# Reading a nanobody interface, edit by edit

The starting design is a 122-residue nanobody that sits against a mostly helical face of a bacterial ABM domain-containing protein. Its CDR3 loop supplies much of the contact, helped by the framework, CDR1 and CDR2.

Target: MIKIVAKNMLKEGHKEKFIKLAEELIEKSRQEAGCISYGLFEDINDDSILTFIEEWEDKKAIEKHNNTEHFKRIIPLLAELRVDKESNLYKEI

Starting binder: QVQLQESGGGLVQPGGSLRLSCAASGYTFGVYFDNWVRQAPGEGREWVSGISADGSRTYYADSVKGRFTIARDNVKNTLYLLMDSLKSDDTAVYYCARMELDEETYDEEVYWGQGTQVTVSS

Modelled complex:
């Protein structure tokens, strides 16, 4: 199991559009083989930080995810709405 | 790092055609996927079309299917959008965008051009 934590620092005034685009990404990603969980979360101290928290069975599942039509189409649109991102991958010890 | 520059925009009558070009220069790490995205006045950006790096797979928004064709020439490092049967609703600034993906870290980076104006006016 690999956990991904992908923080997005949003441009001012773009939160609603980001969430709307993310809804499709989440729905389609949850239907992928090897997706354990996929969700979008708001930082409780800074509502301009929206974080994807994802769990995947293995690296092959992540590679397949990155090749999907919904990833390739939606990610550029999300990227336009953020000023910065930070993404980290974790395994359970 | 890749740099992208669009050209070929202009004024055209309804029913007309234009070909947009996006010249890519610099280097790209990992795998990538190229896109055309447009922005009409007062609206957010709308995805139009995408193409795989080798050109073998193409994708279109429903609003442009059958009218627009995405292509690439990897010898010239150039992405194209052939727009036929243009309508007033196609008036927008058109951007090319490259999504690069690091195969080891799975980080994505998206690079944008400066855009080219397409105006469809009767």
């Amino acid at each position: 199991m690999i956990k991904i934590v992908a923080k997005n620092m949003l441009k001012e005034g773009h939160k609603e559009k980001f969430i709307k685009l993310a809804e499709e990404l989440i729905e389609k990603s949850r239907q992928e083989a090897g997706c354990i969980s996929y969700g979008l979360f708001e930082d409780i101290n800074d509502d301009s930080i929206l974080t994807f928290i994802e769990e995947w069975e293995d690296k092959k599942a992540i590679e397949k995810h990155n090749n999907t039509e919904h990833f390739k189409r939606i990610i550029p649109l999300l990227a336009e709405l953020r000023v910065d991102k930070e993404s980290n991958l974790y395994k359970e010890i | 790092q890749v740099q992208l520059q669009e050209s070929g925009g202009g004024l055209v009558q309804p029913g007309g055609s234009l070909r947009l070009s996006c010249a890519a220069s610099g280097y790209t790490f990992g795998v990538y996927f190229d896109n055309w995205v447009r922005q009409a006045p007062g609206e957010g950006r709308e995805w139009v079309s995408g193409i795989s790096a080798d050109g073998s797979r193409t994708y279109y928004a429903d609003s442009v299917k059958g009218r627009f064709t995405i292509a690439r020439d990897n010898v010239k490092n150039t992405l194209y959008l052939l727009m036929d049967s243009l309508k007033s609703d196609d008036t927008a600034v058109y951007y090319c965008a490259r999504m690069e993906l690091d195969e080891e870290t799975y980080d994505e980076e998206v690079y944008w051009g400066q855009g080219t104006q397409v105006t469809v006016s009767s």

Numbering runs sequentially along each chain, without an antibody scheme, and residues belong to the binder unless marked as the target's. Every structure and outcome here is computed, and none is confirmed by experiment.

## Y to N at position 106, E to D at position 108

In CDR3, Y106 lies against target K59, I62, E63 and L89, while E108 touches target I75 and K85 and salt-bridges target R82. Does shortening both strengthen or weaken the complex?

Prediction: It weakens it greatly. D108 keeps the bridge, but N106 retains only target L89 and adds a hydrogen bond to target N66. Lost aromatic packing is the likely cost.

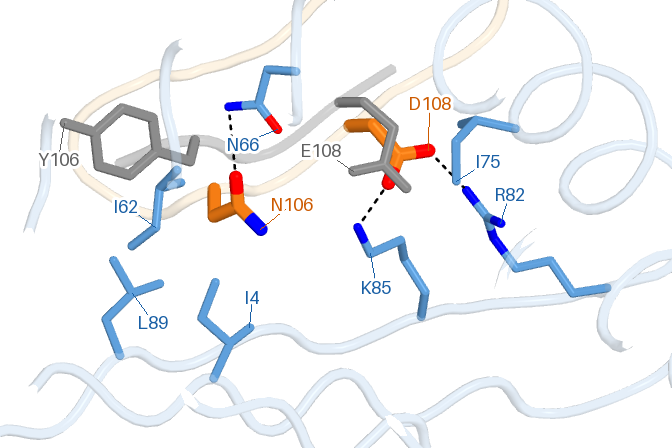
Y to N at position 106 and E to D at position 108 (old gray, new orange), with target I62, R82 and L89 in blue. The close-ups each come from a single predicted structure, whose polar contacts are dashed; only those that persist from model to model count as bonds in the text.

## E to W at position 108

What happens to affinity when tryptophan replaces E108, the partner of target R82?

Prediction: Affinity falls. W108 keeps a backbone hydrogen bond to target K85 but trades target I75 and R82 for N66 and F71. The site may suit a smaller, acidic residue.

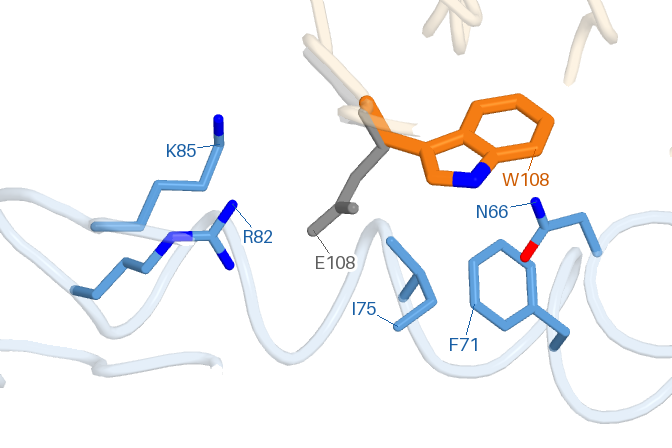
E to W at position 108, with target N66, F71 and R82.

## F to S at position 33, E to K at position 109

F33 in CDR1 rests on target K72, and E109 in CDR3 grazes target K85. Does this candidate gain or lose affinity?

Prediction: It loses heavily, and no reliable pose emerges. Removing the ring or placing a positive charge near a lysine could be responsible.

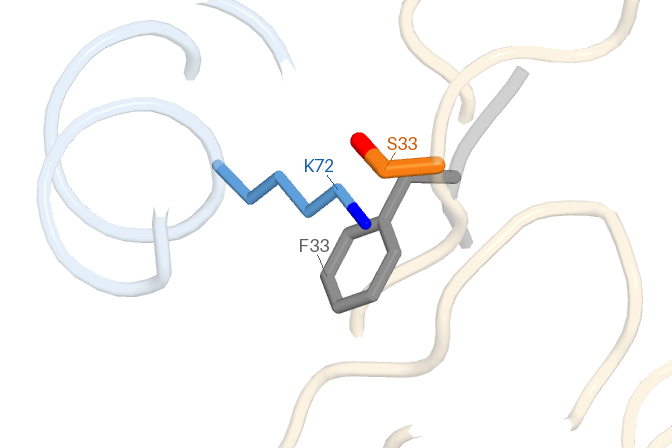
F to S at position 33, with target K72.

## R to E at position 57

R57 in CDR2 has no lasting target contact. Does reversing its charge strengthen or weaken the complex?

Prediction: It strengthens it. E57 forms a salt bridge with target K72, a lysine that arginine would probably repel. This becomes the best design so far.

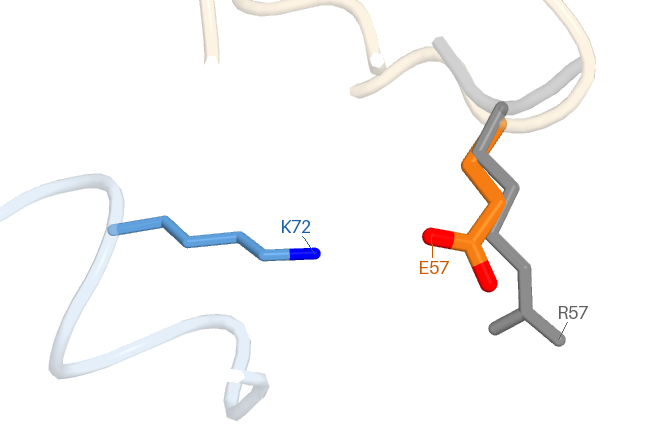
R to E at position 57, with target K72.

## Y to N at position 59, M to D at position 99

Y59 in CDR2 leans on target E69, and M99 in CDR3 on target F71, K72 and I75. What happens to affinity with both edits?

Prediction: Affinity falls steeply, and the binder's placement becomes uncertain. Burying a charge beside hydrophobic residues is plausibly costly, as is losing the tyrosine ring.

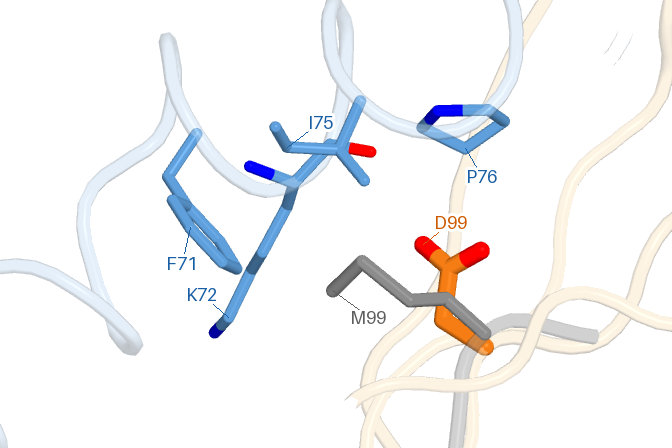
M to D at position 99, laid onto the earlier design's pose, with target F71, K72 and I75.

## E to W at position 57, Y to W at position 106

E57 pairs with target K72, and Y106 hydrogen-bonds to target E63. Do two tryptophans gain or lose affinity against the best design so far?

Prediction: They lose a great deal. W57 touches target K72 without a salt bridge, and W106 gives up target E63. Either loss may matter.

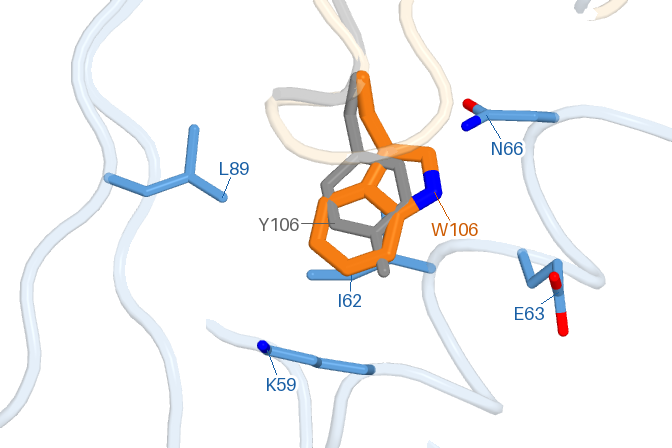
Y to W at position 106, with target K59, I62 and E63.

## F to W at position 33, E to Y at position 109

F33 covers target K72, while E109 only brushes target K85. Do these larger residues strengthen or weaken the complex?

Prediction: They weaken it. W33 still meets target K72, and Y109 finds no steady partner. The contacts leave the loss unexplained.

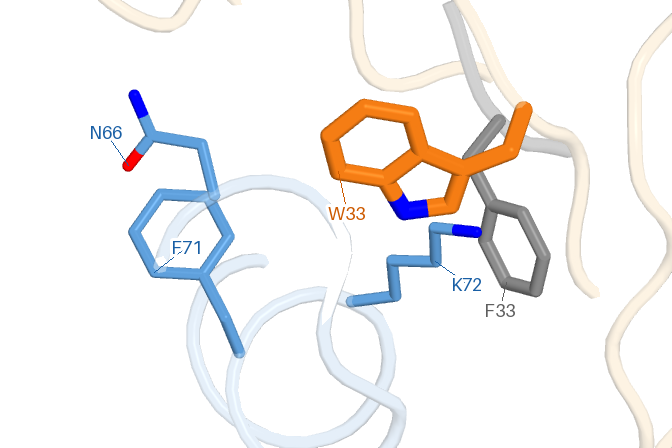
F to W at position 33, with target N66, F71 and K72.

## D to E at position 34

D34 in CDR1 makes no consistent contact with the target. What happens to affinity when it grows by one carbon?

Prediction: Affinity falls. E34 has no partner either, but contacts shift elsewhere. Some appear, while E57 loses its bridge to target K72 and Y106 its hydrogen bond to target E63, suggesting an indirect effect on loop positions.

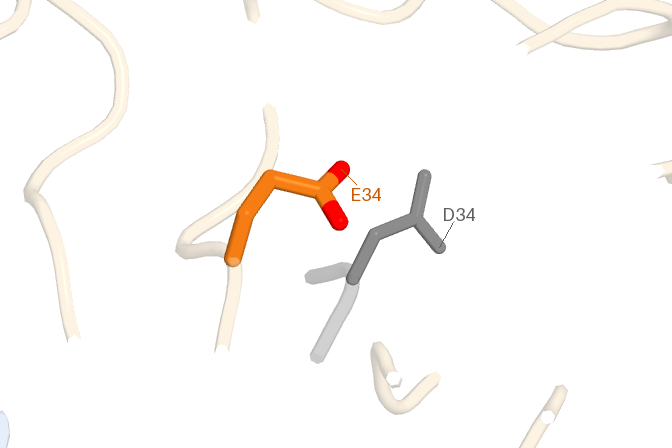
D to E at position 34, with no target residue near enough to draw.

## F to G at position 33, Y to P at position 59

F33 and Y59 lie against target K72 and E69, respectively. Does this candidate gain or lose affinity?

Prediction: It loses severely, with no dependable pose. Two rings disappear, and glycine and proline may also disturb the backbone.

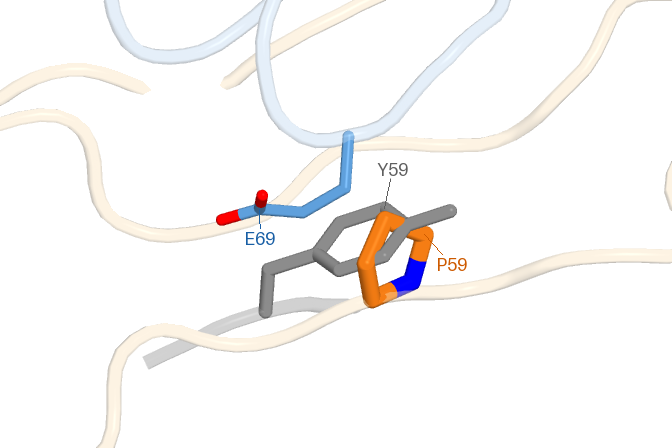
Y to P at position 59, with target E69.

## F to D at position 33, D to Y at position 107

F33 contacts target K72, and D107 in CDR3 salt-bridges target K85. Do these edits strengthen or weaken the complex?

Prediction: They weaken it sharply. D33 gains a bridge to target K72, but Y107 loses target K85, and Y106 leaves target K59 and E63. One new charge pair apparently cannot compensate.

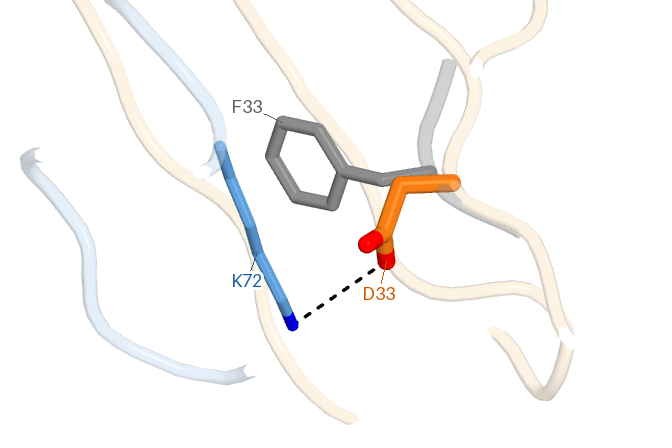
F to D at position 33, with target K72.

## F to Q at position 33

What happens to affinity when the only edit puts glutamine in place of the ring resting on target K72?

Prediction: Affinity drops steeply. Q33 still touches target K72 and hydrogen-bonds to its backbone, and Y32 gains contacts, but Y59 leaves target E69. The added polar bonds seem a poor substitute for phenylalanine's fit.

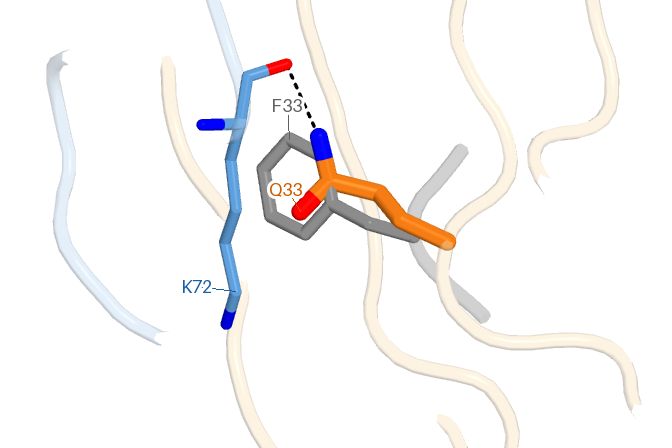
F to Q at position 33, with target K72.

## M to L at position 99, Y to F at position 106

M99 touches target F71, K72 and I75, while Y106 combines ring packing with a hydrogen bond to target E63. Does this candidate gain or lose affinity?

Prediction: It gains, and both edits carry forward. L99 keeps target F71 and K72, and F106 keeps its packing partners without the hydrogen bond. Hydrophobic fit probably matters more than that bond, though neither edit can be credited alone.

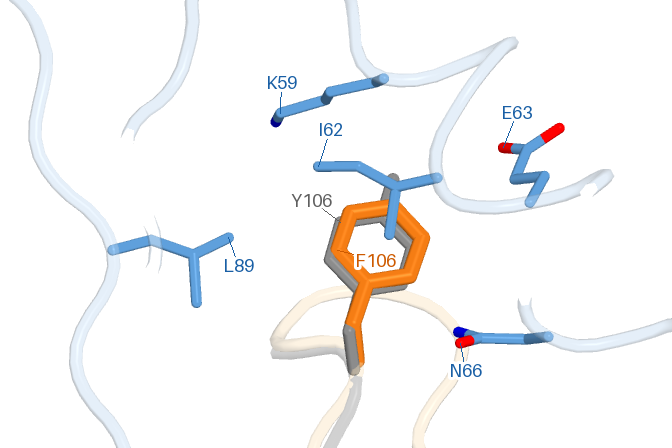
Y to F at position 106, with target I62, E63 and L89.

## E to D at position 57, F to N at position 106

E57 bridges to target K72, and F106 nestles among target K59, I62, E63 and L89. Do shorter side chains strengthen or weaken the complex?

Prediction: They weaken it. D57 loses the bridge, and N106 contacts only target N66 and L89. Both probably lack the necessary reach.

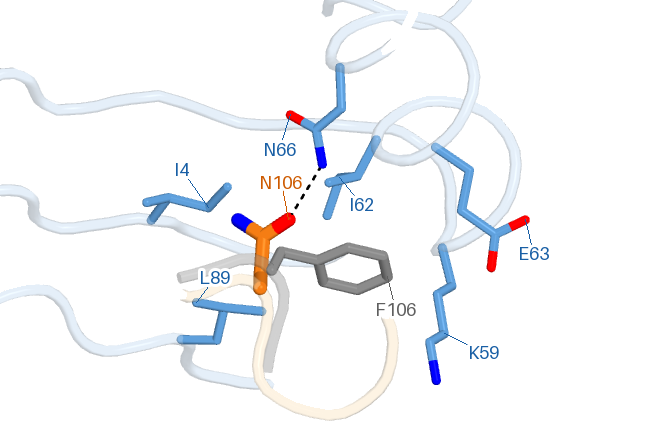
F to N at position 106, with target I62, N66 and L89.

## L to V at position 99, E to I at position 108

L99 meets target F71 and K72, and E108 meets target I75, R82 and K85. What happens to affinity with these edits?

Prediction: Affinity falls. V99 shifts to target P76, while I108 touches target F71 and cannot form a salt bridge. Altered packing or lost charge could explain it.

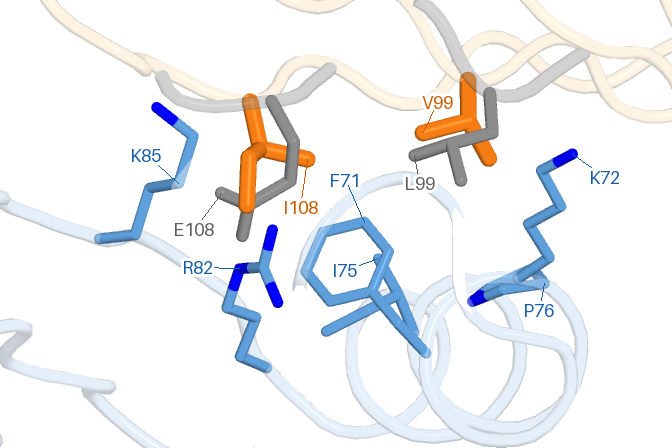
L to V at position 99 and E to I at position 108, with target F71, P76 and R82.

## F to I at position 33, L to F at position 101

F33 sits on target K72, and L101 in CDR3 on target N66 and F71. Does this candidate gain or lose affinity?

Prediction: It loses heavily. I33 keeps target K72, but F101 loses target F71, and E108 its bridge to target R82. Shape seems to matter even among hydrophobic residues.

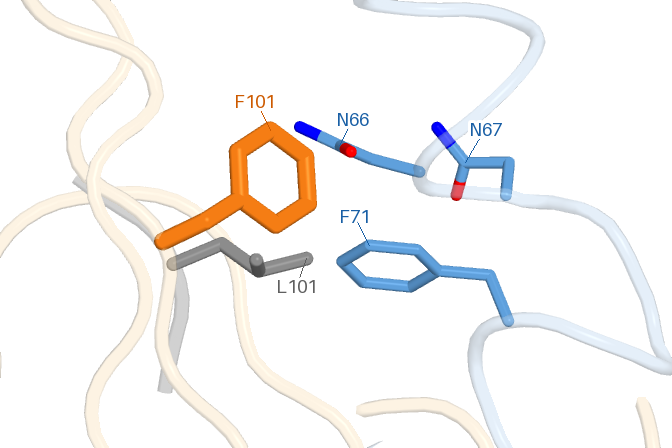
L to F at position 101, with target N66, N67 and F71.

## E to D at position 108

E108 touches target I75 and K85 and pairs with target R82. Does shortening it alone strengthen or weaken the complex?

Prediction: It does neither, so E108 stays. D108 bridges target R82 and K85 and touches target F71, while E109 loses a bridge to target K85. The changes may roughly cancel.

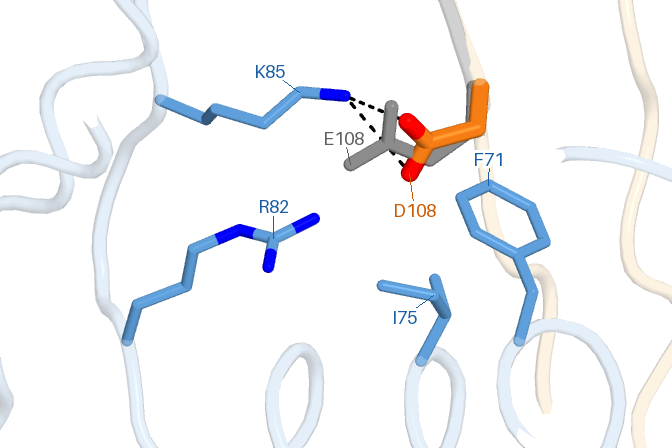
E to D at position 108, with target F71, R82 and K85.

## T to I at position 58, E to D at position 108

T58 in CDR2 has no steady target partner, while E108 still pairs with target R82. What happens to affinity when both change?

Prediction: Affinity rises, and both edits are kept. D108 touches target F71 and keeps the backbone hydrogen bond to target K85, without salt bridges, while framework R45 gains a bridge to target E80. Since D108 alone is neutral, I58 appears to help in this pairing, but it makes no stable target contact that would explain how.

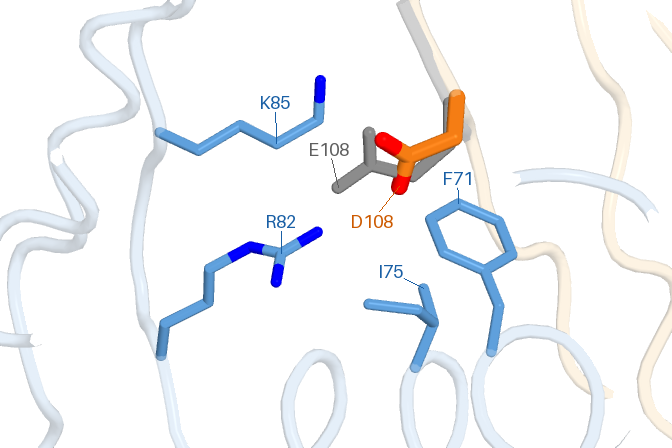
E to D at position 108, with target F71, I75 and K85.

## What this target wants from a binder

That last candidate is the best overall, with predicted binding far stronger than the start's and a confidently modelled interface. It carries E57, I58, L99, F106 and D108.

Final binder: QVQLQESGGGLVQPGGSLRLSCAASGYTFGVYFDNWVRQAPGEGREWVSGISADGSEIYYADSVKGRFTIARDNVKNTLYLLMDSLKSDDTAVYYCARLELDEETFDDEVYWGQGTQVTVSS

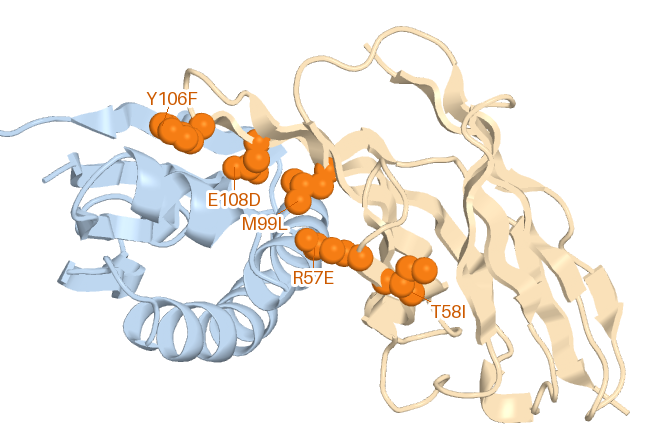
The final complex, with the target pale blue, the binder pale orange and side chains that differ from the start as orange spheres.

Around target K72, the predictions favor phenylalanine at binder position 33 and an acid with glutamate's reach at 57, with Y59 against target E69 and isoleucine at 58. In CDR3, they favor leucines at 99 and 101, phenylalanine at 106 beside target I62 and L89, and an acidic residue at 108 with a backbone hydrogen bond to target K85. V37, R45, W47, V110 and W112 cover the target helix from R73 to E80, though no edit tests them.

The predictions discourage replacing F33, lengthening D34 or putting tryptophan at 108. On the less certain evidence of paired edits, they also discourage small polar residues at 99 or 106 and removing the ring at 59. New hydrogen bonds and salt bridges appear not to repay the loss of a well-fitted ring.